Researcher: The target is a CheY-like chemotaxis protein from Actinoplanes, or possibly one domain of it: MAVLLIAEDDEDIAAVLTRVCRRAGVTVLRAPDGQAAFEMLEEQHPDALLTDLGMPRMDGWELIRKVRAHPEMSDMPVAILSGQITPGDPRAAELACAVLLKPCPNDRLVTAIQELLSHEHDQTCTG

The starting minibinder is: MTEKEYERKLKKAKKIFKKNLPDLDPDDADVYFEYDDDYDIFYFWVYDKKKGRWRAGIVETPREN

This is the structural model for those sequences.
């Protein structure tokens, strides 16, 4: 069973995302900020990352950059779920496989996670 | 579940939402509800303009009239 790490600092949002993403048939791990997420990526080797951008200590952009620079994780599937991201943000196009906007309908989130974990992948939800 | 049952459950969910988030209007365009019939709950998302951030949560809606 594939493992998804969710990096999200809001506990209530994380609970919603966890319940919804489990419908994609994944095991869900949660990290409350980018630093904790990076440590869990190194320790537990999840198959994909779903990350918010605005997090304390290490924001989502910094997290993704470190993942892409990491010799063992540089190709990790990454999706962004953000409350505000400019459509066509060049950082997202360069660094992430998918971009989802809050609020994301449950069925779209599940489909996005399934696609993120498949080799068909790289669809984005940028608006 | 019937459309009438859905609407009754949504009405209950909005009352609970308002009780829990009294500064927010559950009928506002920035509030979203999505029902999950497997768990008989509503998910909600709301942009909290006073705090400048999205909030989310779960509201249980028992299967009674």
């Amino acid at each position: 069973m594939a493992v998804l790490l969710i990096a999200e600092d809001d506990e209530d949002i994380a609970a919603v995302l966890t319940r919804v993403c489990r419908r994609a048939g994944v095991t869900v791990l949660r990290a409350p900020d980018g630093q904790a997420a990076f440590e869990m990526l190194e320790e537990q080797h999840p198959d994909a990352l779903l990350t918010d951008l605005g997090m304390p200590r290490m924001d989502g952009w910094e997290l993704i950059r470190k993942v892409r620079a990491h010799p063992e994780m540089s190709d990790m599937p990454v999706a962004i779920l953000s409350g505000q991201i400019t459509p066509g943000d060049p950082r997202a196009a360069e660094l992430a496989c998918a971009v989802l906007l809050k609020p994301c309908p449950n069925d779209r989130l599940v489909t996005a996670i399934q696609e993120l974990l498949s080799h068909e992948h790289d669809q984005t939800c940028t608006g | 579940m019937t459309e009438k049952e859905y609407e009754r459950k949504l009405k209950k969910a909005k009352k609970i939402f308002k009780k829990n988030l009294p500064d927010l209007d559950p009928d506002d365009a920035d509030v979203y509800f999505e029902y999950d019939d497997d768990y008989d709950i509503f998910y909600f998302w709301v942009y909290d303009k006073k705090k400048g951030r999205w909030r989310a949560g779960i509201v249980e809606t028992p299967r009674e009239n």

Modeller: None of these binders has been made or tested, so every structure and binding effect is a prediction.

Researcher: The first trial makes Y32E and W54K in the binder's strands. Both original rings lie against target P103, and W54 also meets target K102. What happens?

Modeller: The pair is strongly disfavored by the calculation, and no reliable pose emerges. Flexible, charged side chains are probably poor substitutes for flat rings against a proline. The starting design remains the template, the best so far on which edits are made.

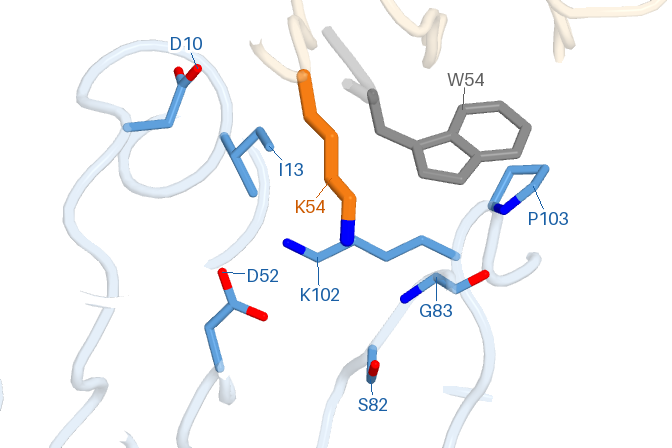
W54K is shown near target I13, K102 and P103, with the old side chain gray, the new one orange and target residues blue. The close-ups each come from a single predicted structure, whose polar contacts are dashed; the text goes by what most predictions agree on, which may be fewer bonds.

Researcher: What about Y32I and W54S, together with I58D at a strand position that rests on target R19?

Modeller: That is a large predicted loss, again without a trustworthy pose. Aspartate could in principle pair with arginine, but these edits together strip away much nonpolar surface, which may matter more.

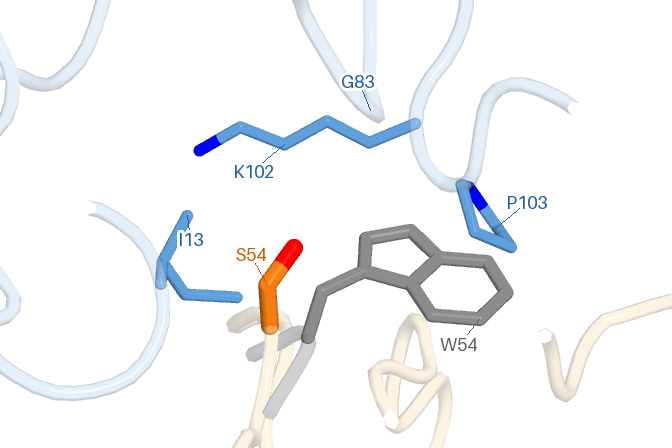
W54S is shown with target I13, G83, K102 and P103.

Researcher: Next come E34Q and W45E. Binder E34 hydrogen-bonds to the backbone of target N106, near the like-charged D107. Binder W45, on the second strand, contacts target I13, L17, K102 and P103.

Modeller: These are expected to hurt badly, and the binder's placement becomes uncertain. I suspect the cost of putting a carboxylate in a largely hydrophobic site, though the two edits are not separated.

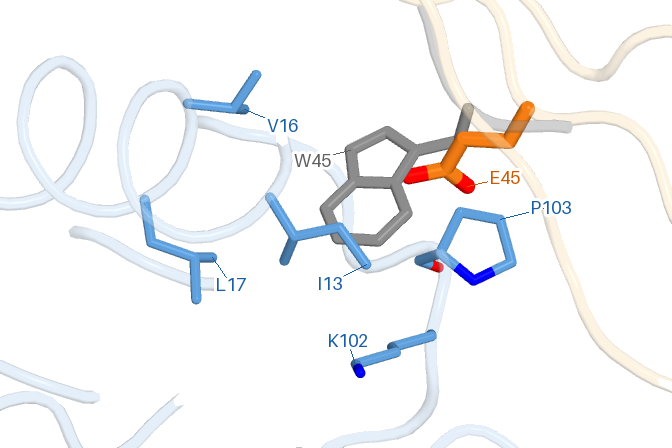
W45E is shown by target I13, L17, K102 and P103, with the variant laid onto the earlier pose.

Researcher: Suppose those same E34 and W54 positions take E34I and W54R, along with R53M, where the arginine only grazes target D10.

Modeller: The variant is far inferior by the score and has no dependable pose. Isoleucine cannot make a side-chain hydrogen bond, and arginine would put positive charge beside target K102. Either could contribute.

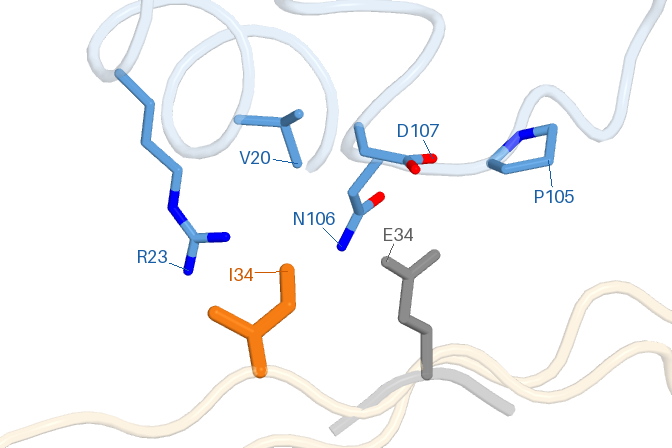
E34I is shown near target R23, N106 and D107, with the variant laid onto the earlier pose.

Researcher: How do D30H and F33V fare? Both are on the first strand, and neither original residue has a lasting contact with the target.

Modeller: They bring a predicted gain, and both enter the template. Binder H30 now lies against target P103, while V33 makes no stable contact. Binder Y32 shifts from P103 to target C104 and P105, and binder E34 gives up its backbone hydrogen bond to N106 but packs against target R23. The extra ring may cover the proline loop more fully, although V33 could also act indirectly.

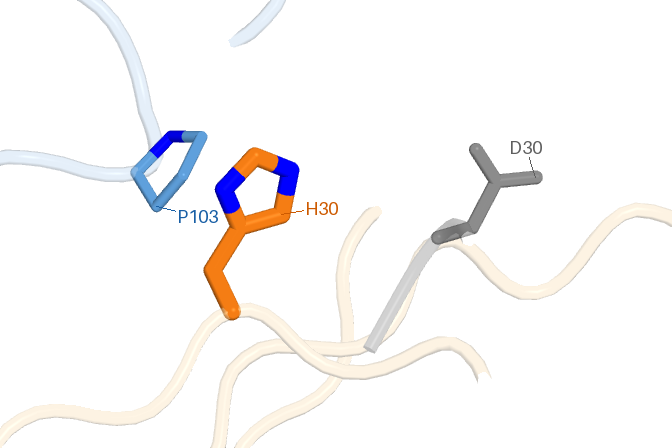
D30H is shown beside target P103, with the old binder laid onto the new pose.

Researcher: On the third strand of this template, R55 forms a salt bridge with target D10, and A56 touches target I13. What do R55N and A56I do?

Modeller: The calculation disfavors them heavily. N55 loses the salt bridge, while I56 reaches target D12, I13 and V16. Elsewhere, binder E34, Y43 and W45 lose their packing on target R23, R19 and V16, respectively. The added bulk may push the sheet out of its seat.

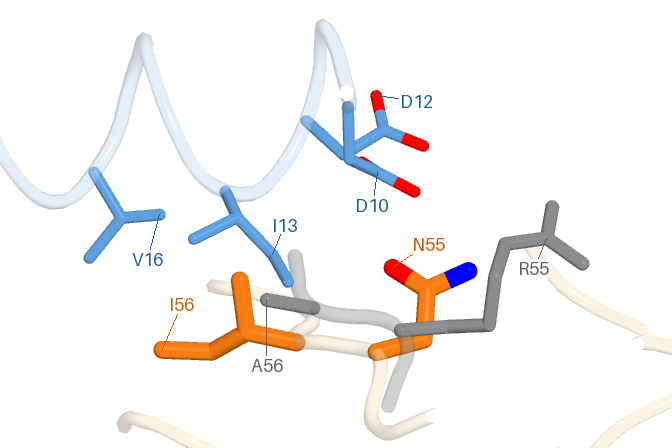
A56I and R55N are shown with target D10, D12, I13 and V16.

Researcher: And A56M with W54F, replacing the alanine on target I13 and the tryptophan on target K102 and P103?

Modeller: A large loss is predicted. F54 keeps those partners and adds target G83, and M56 adds target V16. Yet the same packing by binder E34, Y43 and W45 disappears. The repeated pattern suggests that position 56 has little spare room.

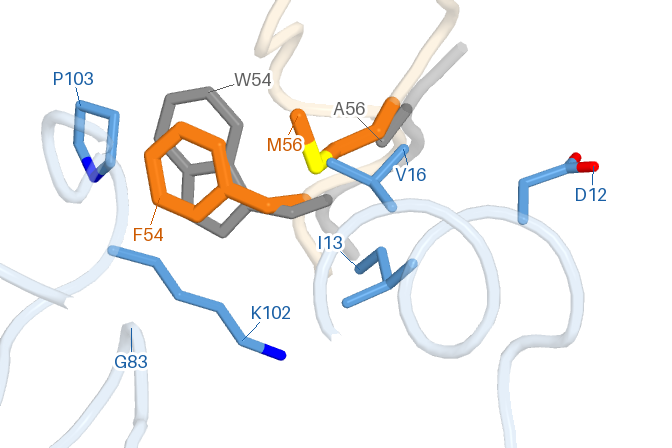
W54F and A56M are shown with target I13, V16, G83, K102 and P103.

Researcher: Now E34R and I58L. In the template, E34 has a salt bridge to target R23 and a hydrogen bond to target N106, while I58 meets target A15, V16 and R19.

Modeller: This pair is inferior by the score. R34 still touches R23, but like charges now face each other and the hydrogen bond is gone. L58 loses A15. Repulsion is a plausible cause, perhaps compounded by the leucine's fit.

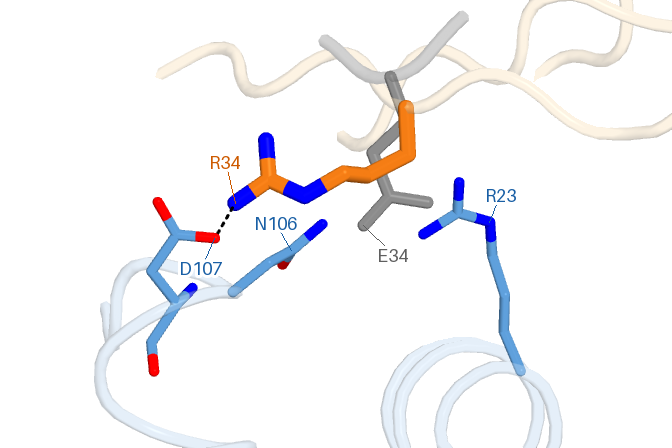
E34R is shown near target R23, N106 and D107.

Researcher: Take W54N, R55K and E60N, all on the third strand. W54 covers target K102 and P103, while R55 and E60 form salt bridges with target D10 and R19, respectively.

Modeller: Together they are expected to hurt severely, and no convincing pose is found. Lysine keeps the charge at 55, but the asparagines remove a broad ring and an acid, probably weakening two parts of the modelled interface at once.

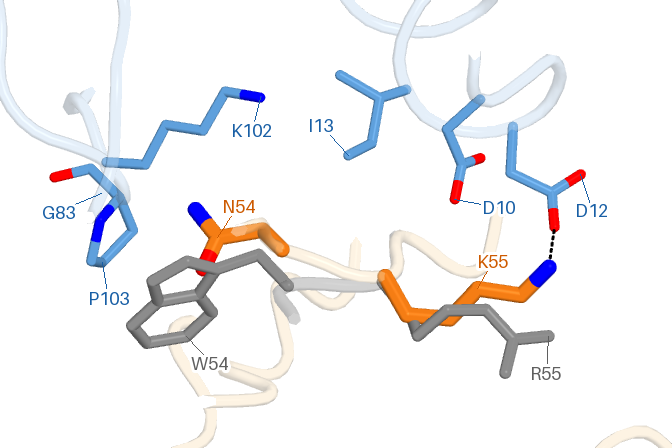
W54N and R55K are shown with target D10, D12, K102 and P103.

Researcher: What if W54F comes with A56V and G57I? The first two positions meet the target's proline loop and I13, and the glycine just brushes target V16.

Modeller: That variant is far inferior by the score. F54 holds its contacts, V56 spreads to target D12 and V16, and I57 has no steady partner. Binder D36 gains a salt bridge to target R23, and binder Y43 a hydrogen bond to target R19. However, binder E34 stops packing on R23, and binder W45 leaves target L17. Crowding at 56 again fits, though it is never the only change.

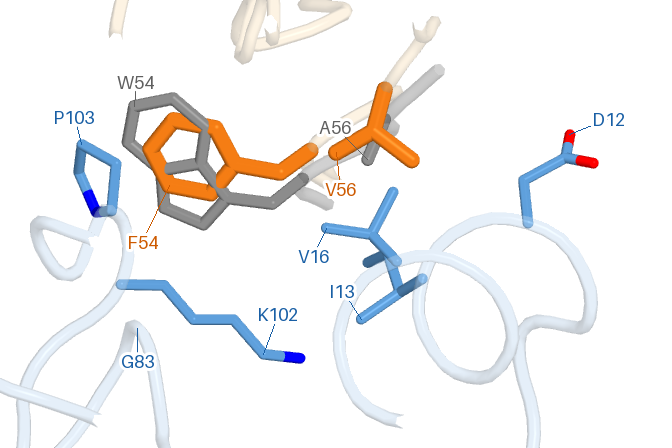
W54F and A56V are shown with target I13, V16, K102 and P103.

Researcher: The next trial combines Y43W, R53N and W54F. Binder Y43, on the second strand, lies across target V16, R19 and V20. R53 has no regular partner, and W54 sits on target K102 and P103.

Modeller: The result is a steep predicted loss, with no reliable placement. Tryptophan may be too wide for that spot on the helix. W54F has also appeared only in much poorer variants, so the blame is unclear.

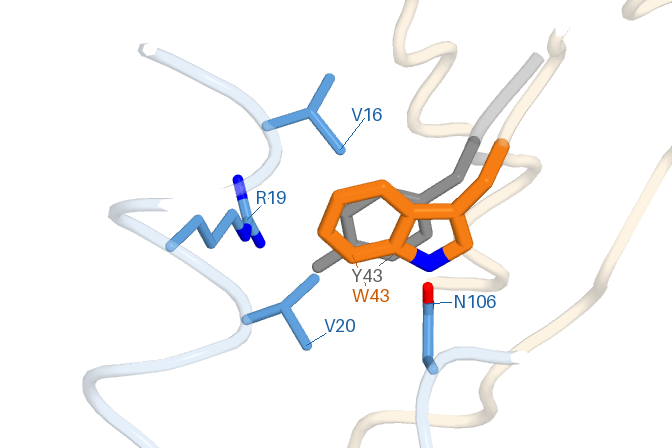
Y43W is shown with target V16, R19, V20 and N106.

Researcher: Consider Y32L and E34K. The tyrosine rests on target C104 and P105, and the glutamate engages target R23 and N106.

Modeller: They are sharply disfavored by the calculation, leaving the pose unresolved. As with arginine at 34, lysine would likely repel R23, and leucine lacks the flat face that the tyrosine offers the loop.

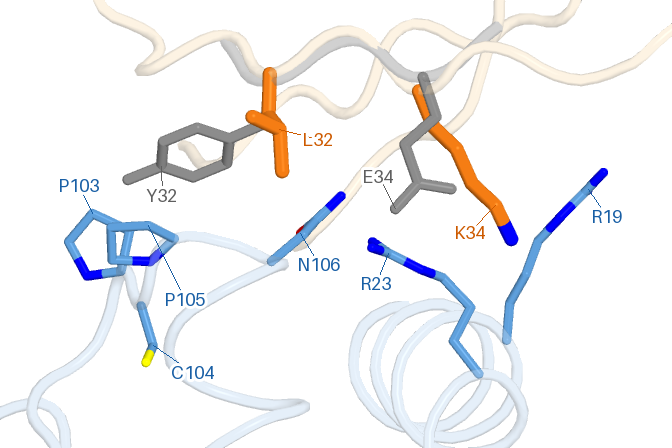
Y32L and E34K are shown near target R23, C104, P105 and N106, with the variant laid onto the earlier pose.

Researcher: What about Y32F at that same loop contact, plus G57A at the glycine skirting target V16?

Modeller: The prediction is essentially unchanged, so the template stays. F32 keeps C104 and P105 and adds target P103, while A57 still only skims V16. This suggests that the hydroxyl at 32 is dispensable as long as a ring remains.

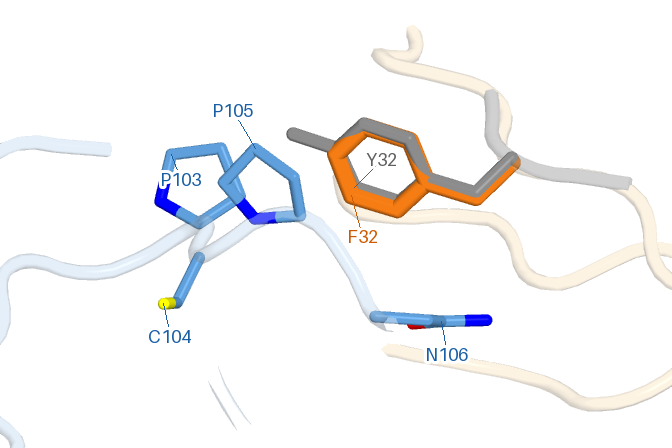
Y32F is shown with target P103, C104, P105 and N106.

Researcher: Then there are L21K, E34D and E60D. Binder L21, in a loop, hardly reaches target D12. Binder E34 pairs with target R23 and N106, and binder E60 with target R19.

Modeller: The set is favored by the calculation and becomes the template. K21 packs against D12 and forms a salt bridge with it, while the shorter acids keep their predecessors' contacts. The new charge pair is the most visible explanation, but no trial isolates it.

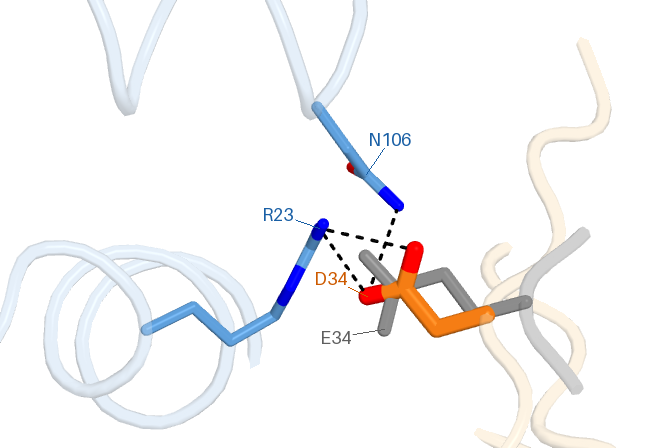
E34D is shown with target R23 and N106.

Researcher: Do N20E in the first helix and Y35Q on the first strand matter? Neither original residue consistently touches the target.

Modeller: They come out about level by the score and are not kept. E20 stays clear of the target, and Q35 makes a backbone hydrogen bond to target R23. The contacts do not explain why that bond brings no predicted benefit.

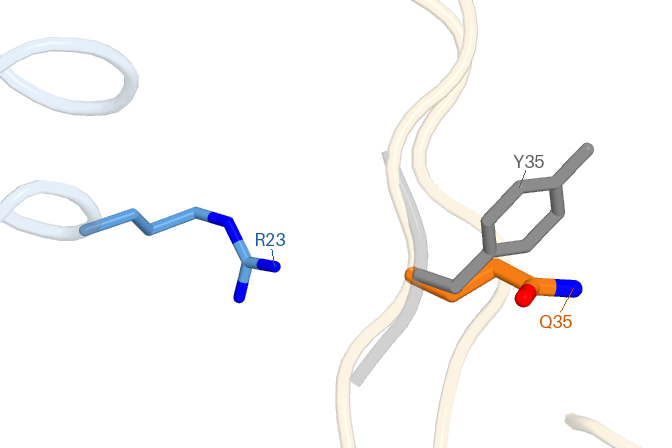
Y35Q is shown beside target R23.

Researcher: How about K21M, Y43K and W45Y? Binder K21 pairs with target D12, Y43 covers target V16, R19 and V20, and W45 spans target I13, V16, L17, K102 and P103.

Modeller: They are expected to hurt greatly, and no credible pose remains. Methionine cannot keep the salt bridge, lysine would bring positive charge near R19, and tyrosine may underfill the tryptophan's site. Their separate shares are unknown.

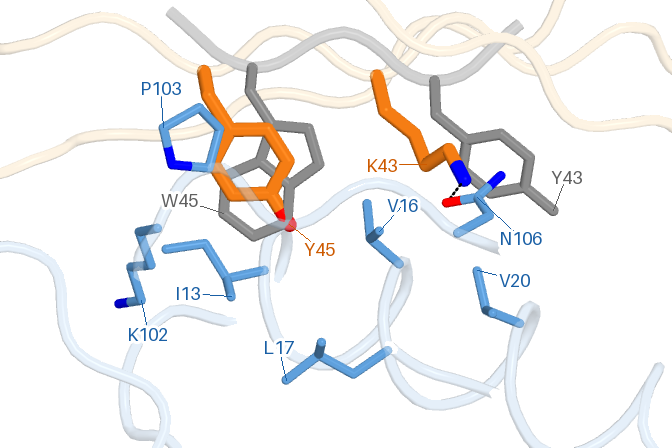
W45Y and Y43K are shown with target I13, V16, L17, V20, K102 and P103.

Researcher: Which design is best overall?

Modeller: The template carrying L21K, D30H, F33V, E34D and E60D is far superior to the start by the score, with a confidently predicted interface. Its sequence is: MTEKEYERKLKKAKKIFKKNKPDLDPDDAHVYVDYDDDYDIFYFWVYDKKKGRWRAGIVDTPREN

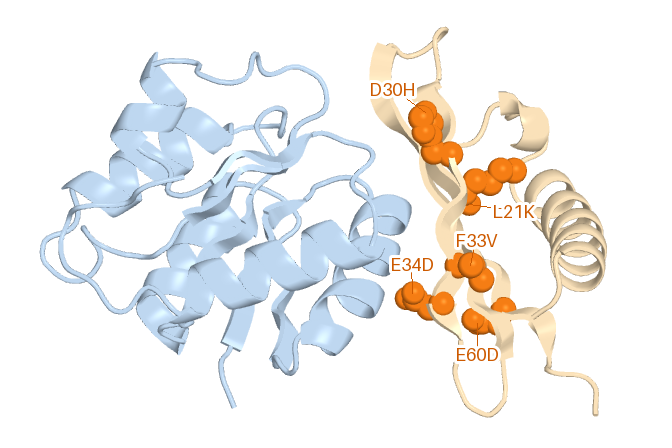
The final complex is shown with the target pale blue, the binder pale orange and side chains that differ from the start as orange spheres.

Researcher: So what does this target want from a binder?

Modeller: The predictions favor aromatic side chains over the target's hydrophobic helix face and neighboring proline loop. Binder W45 bridges the two, Y43 covers target V16, R19 and V20, and W54, H30 and tyrosine or phenylalanine at 32 line the loop from target K102 to P105. Binder I41 and I58 add nonpolar packing against target R19, while a small A56 fits against target I13.

Around that core, they favor complementary charges: acids at binder 34 and 60 for target R23 and R19, and lysine at 21 for target D12. They argue against positive charge at 34, extra bulk at 56, losing the ring at 32, and replacing Y43, W45 or W54, even with other aromatics. Because the edits come in groups, each single-position preference remains an inference.